Q: What is the target, and where does the binder sit on it?

A: It is an Immunity protein 63 domain-containing protein from Bacteroidota, possibly just one domain. The site combines helices and loops, with hydrophobic side chains beside several arginines. Every structure and outcome here is computed, with no experimental confirmation.

Q: The target sequence is: MSQDLLLRGDYDPIFEPYPIKVPDIQSGDTYYFSTESGLHYQVRFGKKRDNYLGNIINFSVLNEEFEDEYSETNRGEIFRIISTIIEIIRIYHEHHVHSDTYEFTGEFKETRDTQTASIRSRLYYRYAIRYLNEGWEPLLEGNKVIIRKLKS

The starting design, an 89-residue minibinder, is: MSPREMMVKAFYLDEALLNMTFINPGTPEEIERAYREKTRELEGEAMEVVYEALSDYAEETDDPEKKEVLERLAREMLERVRRDAERRR

Backbone model:
């Protein structure tokens, strides 16, 4: 039971998530939230082609003029946004309990070598590794963050 | 100070370092001052957060003066992390 949970049992987010708009149906794959500074986020889950228990997470800022990750930092909201994304993944996992992988990239506008993690990916990794259940391992591969269930 | 309070301080410093390095550029001196003021009472995992942030931002910045300061502070924080780990062994 505890190894099936994504987050630690004593998880208490330091930064309170924004209110989340969940899908109308339980099996839905698309979530939304808005920041106090006016950014409108869409978070969408897709299945990996080679593993239907694996999920790819896509983040979109729907305001075209505010797609820069640094806009969140200049508004003092970066870790609250990260907390909200982690809470969305936790909610999704409650309805997709057999999922064994969650992957996402931090690239919107920052492109380095494909082997190099972006600042955003490193921020997400740094925050996330402290709150994952011990049955899950975080990996940083270039600009991709991978959260993978450990075999028992 | 509780471990939670130390983590809060570490993440706020992380955001401040990001901001001073890339967004609203501060001076290398302002970066070092913030590090000195905010890390004084940190222990354990909070120091690891700060080390990781300093190291990441040093790697990513194109400003040679900021890179030098961030690298120096990262080395100093790494030594504090190592000493703390030795005491726990």
């Amino acid at each position: 039971m505890s190894q099936d949970l994504l987050l630690r049992g004593d998880y208490d987010p330091i930064f309170e998530p924004y209110p989340i708009k969940v899908p109308d149906i339980q099996s839905g794959d698309t979530y939304y939230f808005s920041t106090e500074s006016g950014l409108h986020y869409q978070v969408r889950f897709g299945k990996k082609r080679d593993n239907y228990l694996g999920n790819i997470i896509n983040f979109s800022v729907l305001n075209e003029e505010f797609e820069d990750e640094y806009s969140e930092t200049n508004r003092g909201e970066i870790f609250r946004i990260i907390s909200t994304i982690i809470e969305i993944i936790r909610i999704y996992h409650e309805h997709h309990v057999h999922s064994d992988t969650y992957e996402f990239t931090g690239e919107f506008k920052e492109t380095r070598d494909t082997q190099t993690a972006s600042i955003r990916s490193r921020l997400y990794y740094r925050y996330a590794i402290r709150y994952l259940n011990e049955g899950w391992e975080p990996l940083l591969e270039g600009n991709k963050v991978i959260i993978r269930k450990l075999k028992s | 100070m509780s471990p939670r309070e130390m983590m809060v301080k570490a993440f706020y410093l992380d955001e401040a370092l990001l901001n001073m390095t890339f967004i609203n550029p501060g001076t290398p001196e302002e970066i070092e001052r913030a590090y000195r003021e905010k890390t004084r009472e940190l222990e354990g995992e909070a120091m690891e957060v700060v080390y990781e942030a300093l190291s990441d931002y040093a790697e990513e910045t194109d400003d040679p003066e900021k890179k030098e300061v961030l690298e120096r502070l990262a080395r100093e924080m790494l030594e504090r992390v190592r000493r703390d780990a030795e005491r726990r062994r």

Summarise what the binder edits p.Phe11Ala + p.Glu48Lys do to binding.

A: Enhanced binding is predicted, making this the best design so far. In binder helix 1, Ala11 keeps the phenylalanine's contacts with target Phe15 and Tyr127 but gives up Ile14 and Phe79. Binder Asp14 gains a hydrogen bond to target Tyr127, perhaps because removing the ring makes room. Binder position 48, in helix 3, only grazes target Arg130 before and after, though neither edit is tested alone.

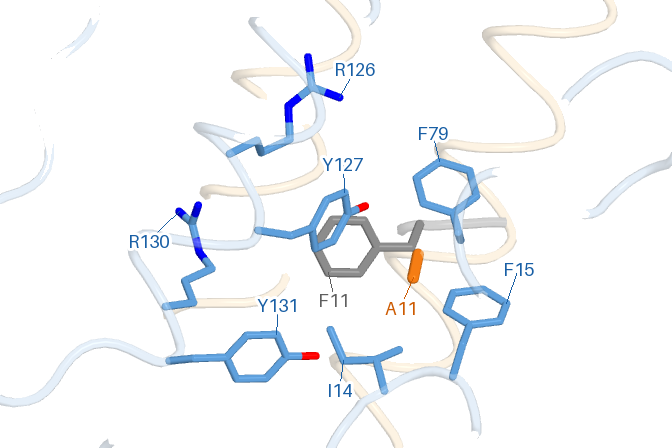
The p.Phe11Ala edit near target Phe15, Phe79 and Tyr127, with the old side chain gray, the new one orange and target residues blue. Here and below, any dashes link polar atoms that lie close in one sampled model; a bond that most other predictions lack is treated as absent in the text.

Q: Could p.Asp14Asn + p.Glu15Trp cost the binder some of its grip?

A: Yes, the predicted grip loosens greatly, and the pair is dropped. Binder Asp14 had a salt bridge to target Arg126, and binder Glu15 lay against target Phe79. The variant cannot be placed reliably, so lost charge and added bulk are only possible causes.

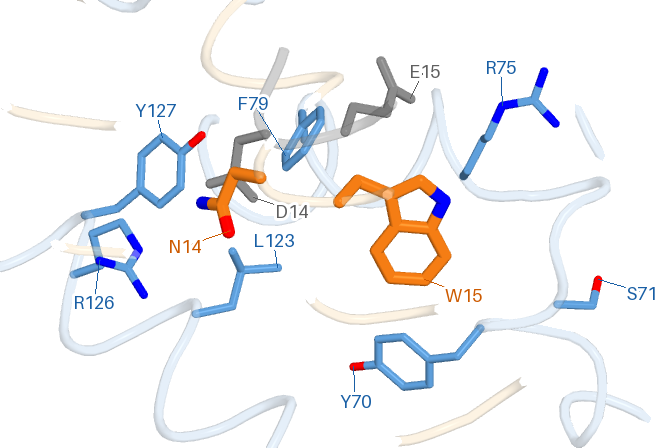
The p.Asp14Asn + p.Glu15Trp edits, with target Arg75, Phe79, Arg126 and Tyr127.

Q: Is the p.Ala11Phe + p.Asp14Tyr variant going to bind worse?

A: Yes, far worse in the prediction. Binder Phe11 regains target Phe79, but binder Tyr14 rests on target Leu123, without the aspartate's bonds to target Arg126 and Tyr127. Losing those bonds may hurt, as may fitting two rings so close together.

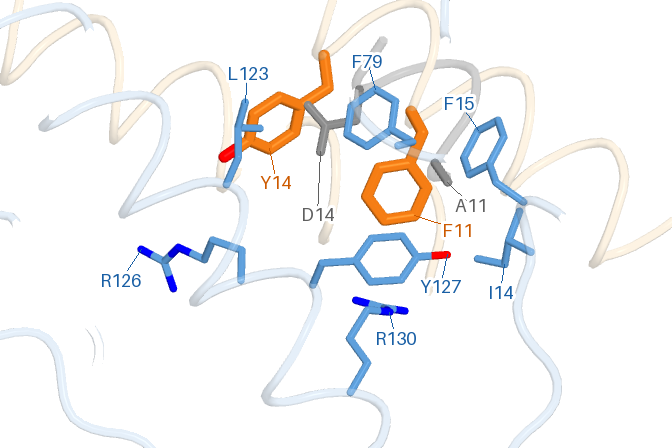
The p.Ala11Phe + p.Asp14Tyr edits, with target Phe79, Leu123, Arg126 and Tyr127.

Q: Would you keep p.Glu15Arg or drop it?

A: Drop it here; predicted binding suffers badly. Binder Glu15 touched target Phe79, but the arginine variant has no dependable pose, so contacts cannot explain the loss.

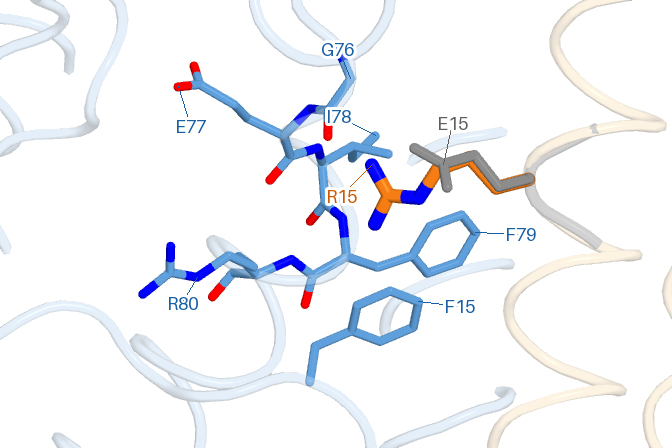
The p.Glu15Arg variant laid onto the earlier design's pose, with target Phe15, Gly76 and Phe79.

Q: Verdict on p.Leu18Phe + p.Ile23Asp?

A: Beneficial, as modelled, and both edits join the best design so far. In binder helix 1, Leu18 touched target Thr73, whereas the phenylalanine reaches a hydrophobic patch of target Ile78, Phe79, Ile119 and Leu123. Binder position 23 trades packing against target Tyr70, Thr73 and Asn74 for a salt bridge with Arg75. Burying the ring and pairing the charges could each contribute.

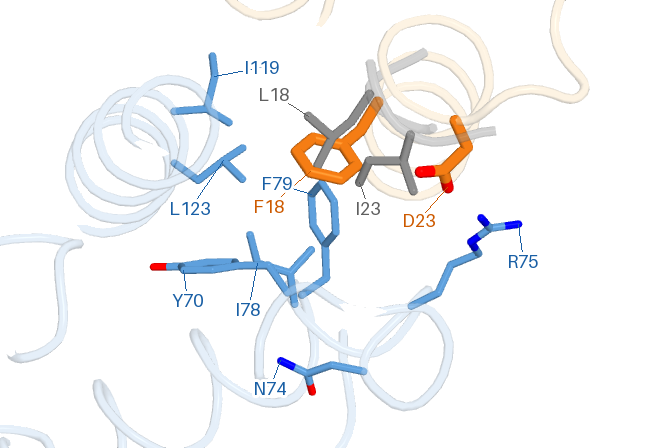
The p.Leu18Phe + p.Ile23Asp edits, with target Arg75, Ile78, Phe79, Ile119 and Leu123.

Q: If p.Ala11Lys + p.Glu60Arg were made, would binding suffer?

A: Yes, it is expected to suffer severely. Binder Ala11 now sits against target Ile14, Phe15 and Tyr127; lysine keeps only Ile14 of these and hydrogen-bonds to target Tyr131. In binder helix 3, Arg60 retains target Ile119 and adds hydrogen bonds, but brings positive charge near target Arg122. Both that repulsion and a charge in the hydrophobic patch are plausible costs.

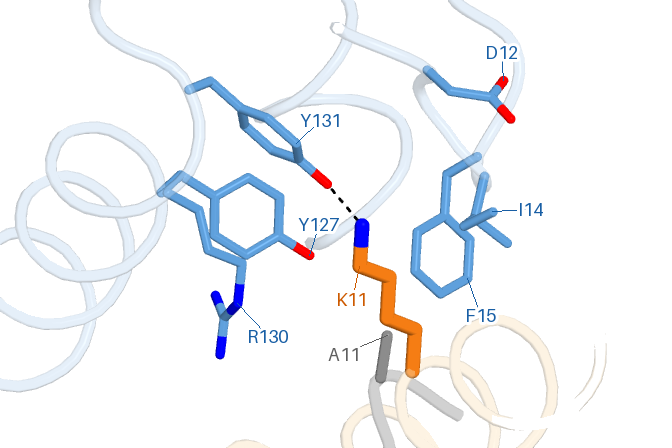
The p.Ala11Lys edit, with target Ile14, Phe15, Tyr127 and Tyr131.

Q: Summarise the consequence of p.Glu15Arg on the best design so far.

A: Enhanced binding is predicted, and the edit is carried forward. Binder Arg15 keeps the glutamate's contacts with target Phe15 and Phe79 and adds Gly76, whose backbone gains a hydrogen bond with binder Asn19. The same edit fared far worse before binder Phe18 and Asp23 arrived, so one or both may seat the helix in a way that accommodates arginine.

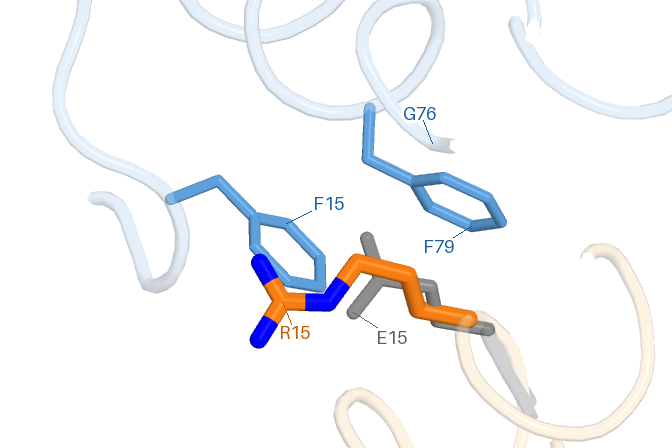
The p.Glu15Arg edit, with target Phe15, Gly76 and Phe79.

Q: Could p.Val8Leu + p.Ala11Ser cost the binder some grip?

A: Yes, the modelled grip loosens. Both positions keep their target neighbours, but binder Arg4 and Asn19 lose their hydrogen bonds to the backbone of target Asp12 and Gly76, respectively. The larger leucine or the more polar serine may nudge helix 1 out of place.

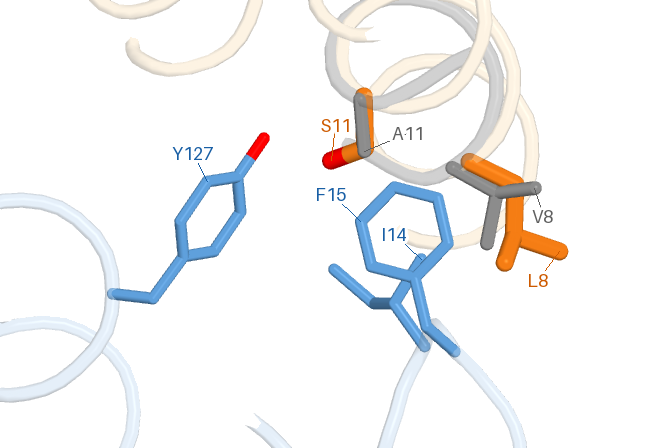
The p.Val8Leu + p.Ala11Ser edits, with target Ile14, Phe15 and Tyr127.

Q: Is p.Asn19Thr + p.Glu52Arg going to bind worse?

A: Yes, worse by prediction. Binder Thr19 touches target Arg75 instead of bonding to the backbone of target Gly76. In binder helix 3, Arg52 still lies against target Arg126 but forfeits the glutamate's salt bridges to it and Arg130. A positive side chain probably suits those neighbours poorly.

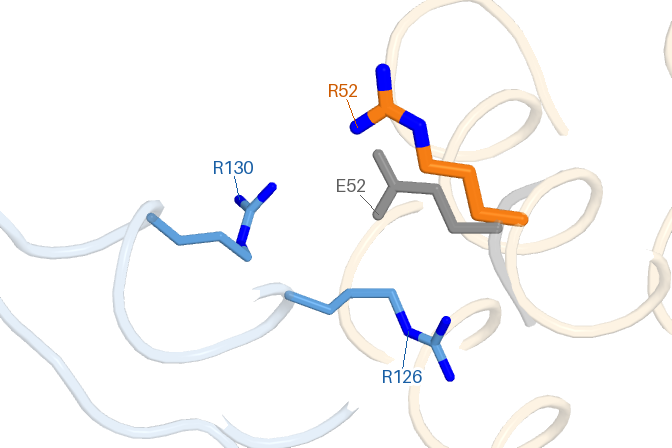
The p.Glu52Arg edit, with target Arg126 and Arg130.

Q: Would you keep or drop p.Arg15Glu + p.Asp23Glu?

A: Drop it; computed binding suffers greatly. Binder positions 15 and 19 lose their hold on target Gly76, undoing the earlier gain. Binder Asp23 by now only brushes target Arg75, and its replacement finds no lasting partner. The preceding single-edit trial suggests that removing the arginine accounts for at least part of the loss.

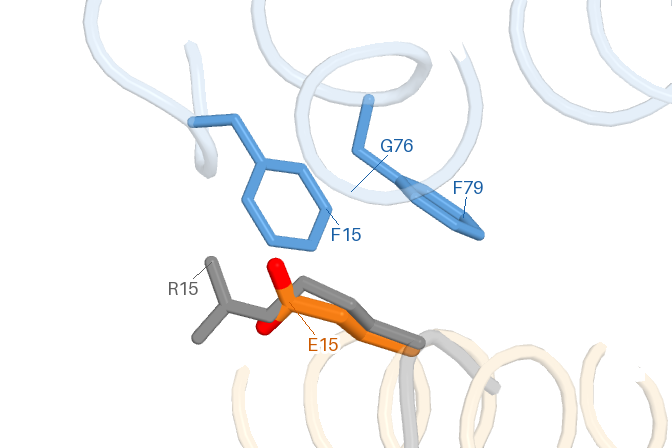
The p.Arg15Glu edit, with target Phe15, Gly76 and Phe79.

Q: Verdict on p.Asp14Glu + p.Glu45Asp?

A: Detrimental, as predicted. The longer binder Glu14 adds a salt bridge to target Arg130, while the shorter Asp45, in binder helix 3, loses its own. Binder Glu52 also loses its bridge to target Arg126. Charge is unchanged, so side-chain reach appears to matter too.

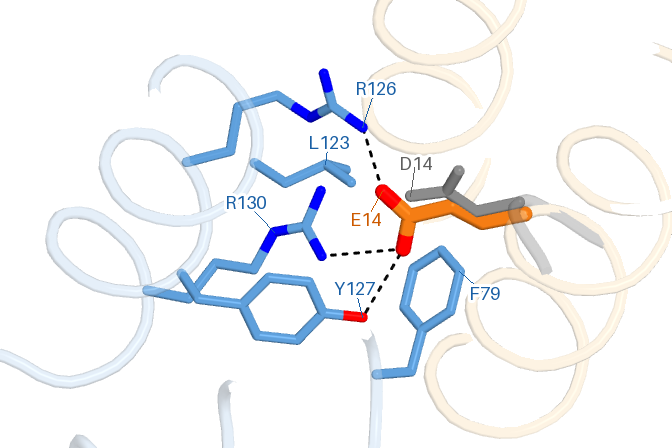
The p.Asp14Glu edit, with target Phe79, Arg126, Tyr127 and Arg130.

Q: If p.Ala11Leu + p.Arg15Lys were made, would binding suffer?

A: Yes, predicted binding falls steeply. Binder Leu11 exchanges target Phe15 for Arg130, and binder Lys15 misses target Gly76. Binder Arg4 also loses its hydrogen bond to target Asp12. Leucine may be too bulky, or lysine a poor substitute for arginine's broad tip; this trial cannot separate them.

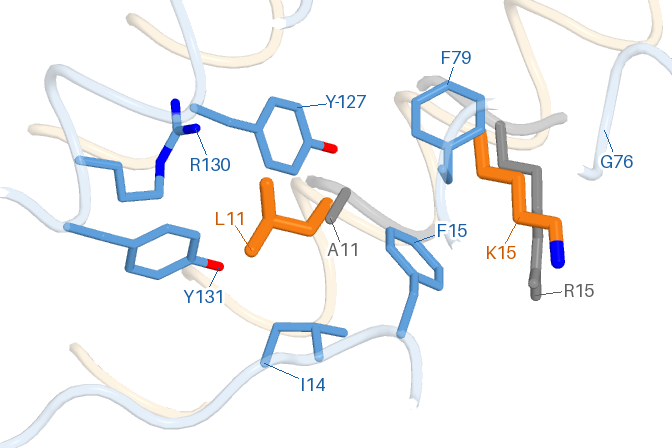
The p.Ala11Leu + p.Arg15Lys edits, with target Phe15, Gly76, Tyr127 and Arg130.

Q: Summarise the binding consequence of p.Asp56Tyr + p.Glu60Leu.

A: Greatly reduced binding is expected. In binder helix 3, Asp56 paired with target Arg122 and Arg126, and binder Glu60 with target Arg112. The tyrosine merely leans on target Arg122, and the leucine's backbone hydrogen-bonds to target Gln115. Neither seems to make up for the lost charge pairing.

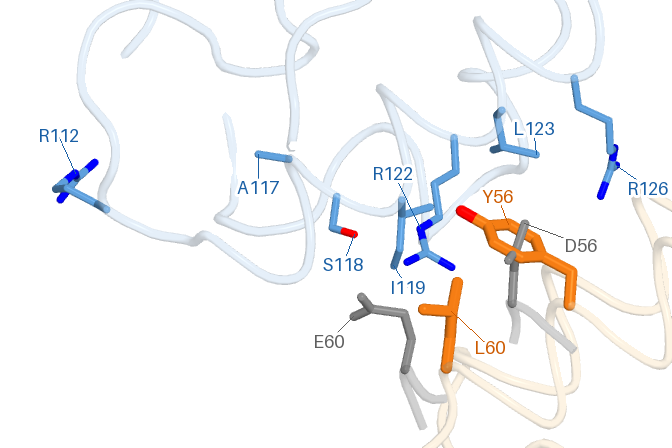
The p.Asp56Tyr + p.Glu60Leu edits, with target Arg112, Ile119, Arg122 and Arg126.

Q: Could p.Glu52Lys + p.Tyr57His cost the binder some grip?

A: Yes, the computed grip loosens sharply. Binder Glu52 bridged target Arg126 and Arg130, while binder Tyr57 touched target Ile119 and hydrogen-bonded to Arg126. The variant's placement is too uncertain to assign new contacts, but charge reversal at binder position 52 is a suspect, as in the arginine trial there.

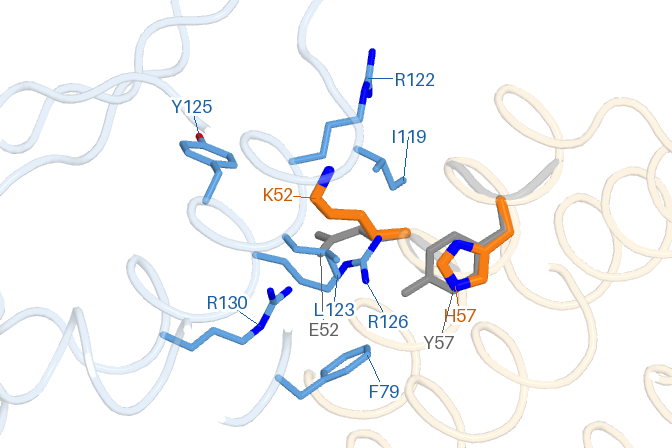
The p.Glu52Lys + p.Tyr57His variant laid onto the earlier design's pose, with target Ile119, Arg126 and Arg130.

Q: Is p.Arg4Asn + p.Tyr12Val going to bind worse?

A: Yes, worse as modelled. In binder helix 1, Arg4 held target Asp12 by its charge and backbone, and binder Tyr12 covered target Ile14 and Phe15. Neither replacement stays in contact with the target, probably because both are too short.

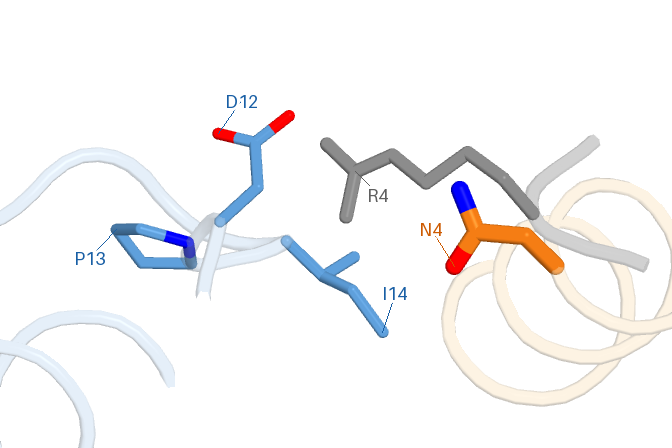
The p.Arg4Asn edit, with target Asp12, Pro13 and Ile14.

Q: Would you keep p.Tyr57Gly or drop it?

A: Drop it; predicted binding suffers. Glycine loses the tyrosine's packing against target Ile119 and its hydrogen bond to target Arg126. As a single edit, this suggests the side chain matters, although glycine may also destabilise binder helix 3.

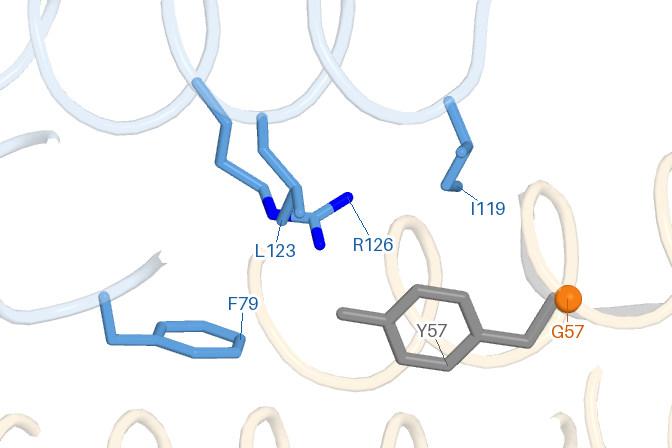
The p.Tyr57Gly edit, with target Ile119, Leu123 and Arg126.

Q: Which design is best overall?

A: The one carrying p.Phe11Ala + p.Glu15Arg + p.Leu18Phe + p.Ile23Asp + p.Glu48Lys. It is predicted to bind far better than the start, with a confidently modelled interface.

Its sequence is: MSPREMMVKAAYLDRALFNMTFDNPGTPEEIERAYREKTRELEGEAMKVVYEALSDYAEETDDPEKKEVLERLAREMLERVRRDAERRR

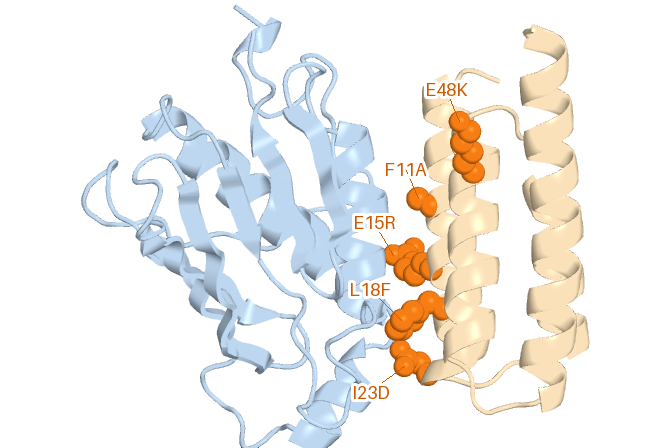
The whole final complex, with the target pale blue, the binder pale orange and side chains that differ from the start as orange spheres.

Q: What does this target want from a binder?

A: The predictions favor one helix covering the hydrophobic surface and another presenting acids to the arginines. On binder helix 1, that means a small Ala11 and an aromatic Tyr12 against target Ile14 and Phe15, and a large, hydrophobic binder Phe18 against target Ile78, Phe79 and Leu123. Around them, binder Arg4 pairs with target Asp12, and binder Asp14 with target Arg126 and Tyr127. Binder Arg15 and Asn19 engage target Gly76, though that arginine helps only after binder Phe18 and Asp23 are in place.

On binder helix 3, the favored design has Glu45, Glu52, Asp56, Glu59 and Glu60 facing target Arg112, Arg122, Arg126 and Arg130, with binder Tyr57 supplying packing and a hydrogen bond.

Most edits come in pairs, so individual preferences remain inferences. With that caution, the predictions disfavor bulky or polar residues at binder position 11, shorter side chains at 4, 12 and 57, and neutralising or reversing the acids that face the target's arginines.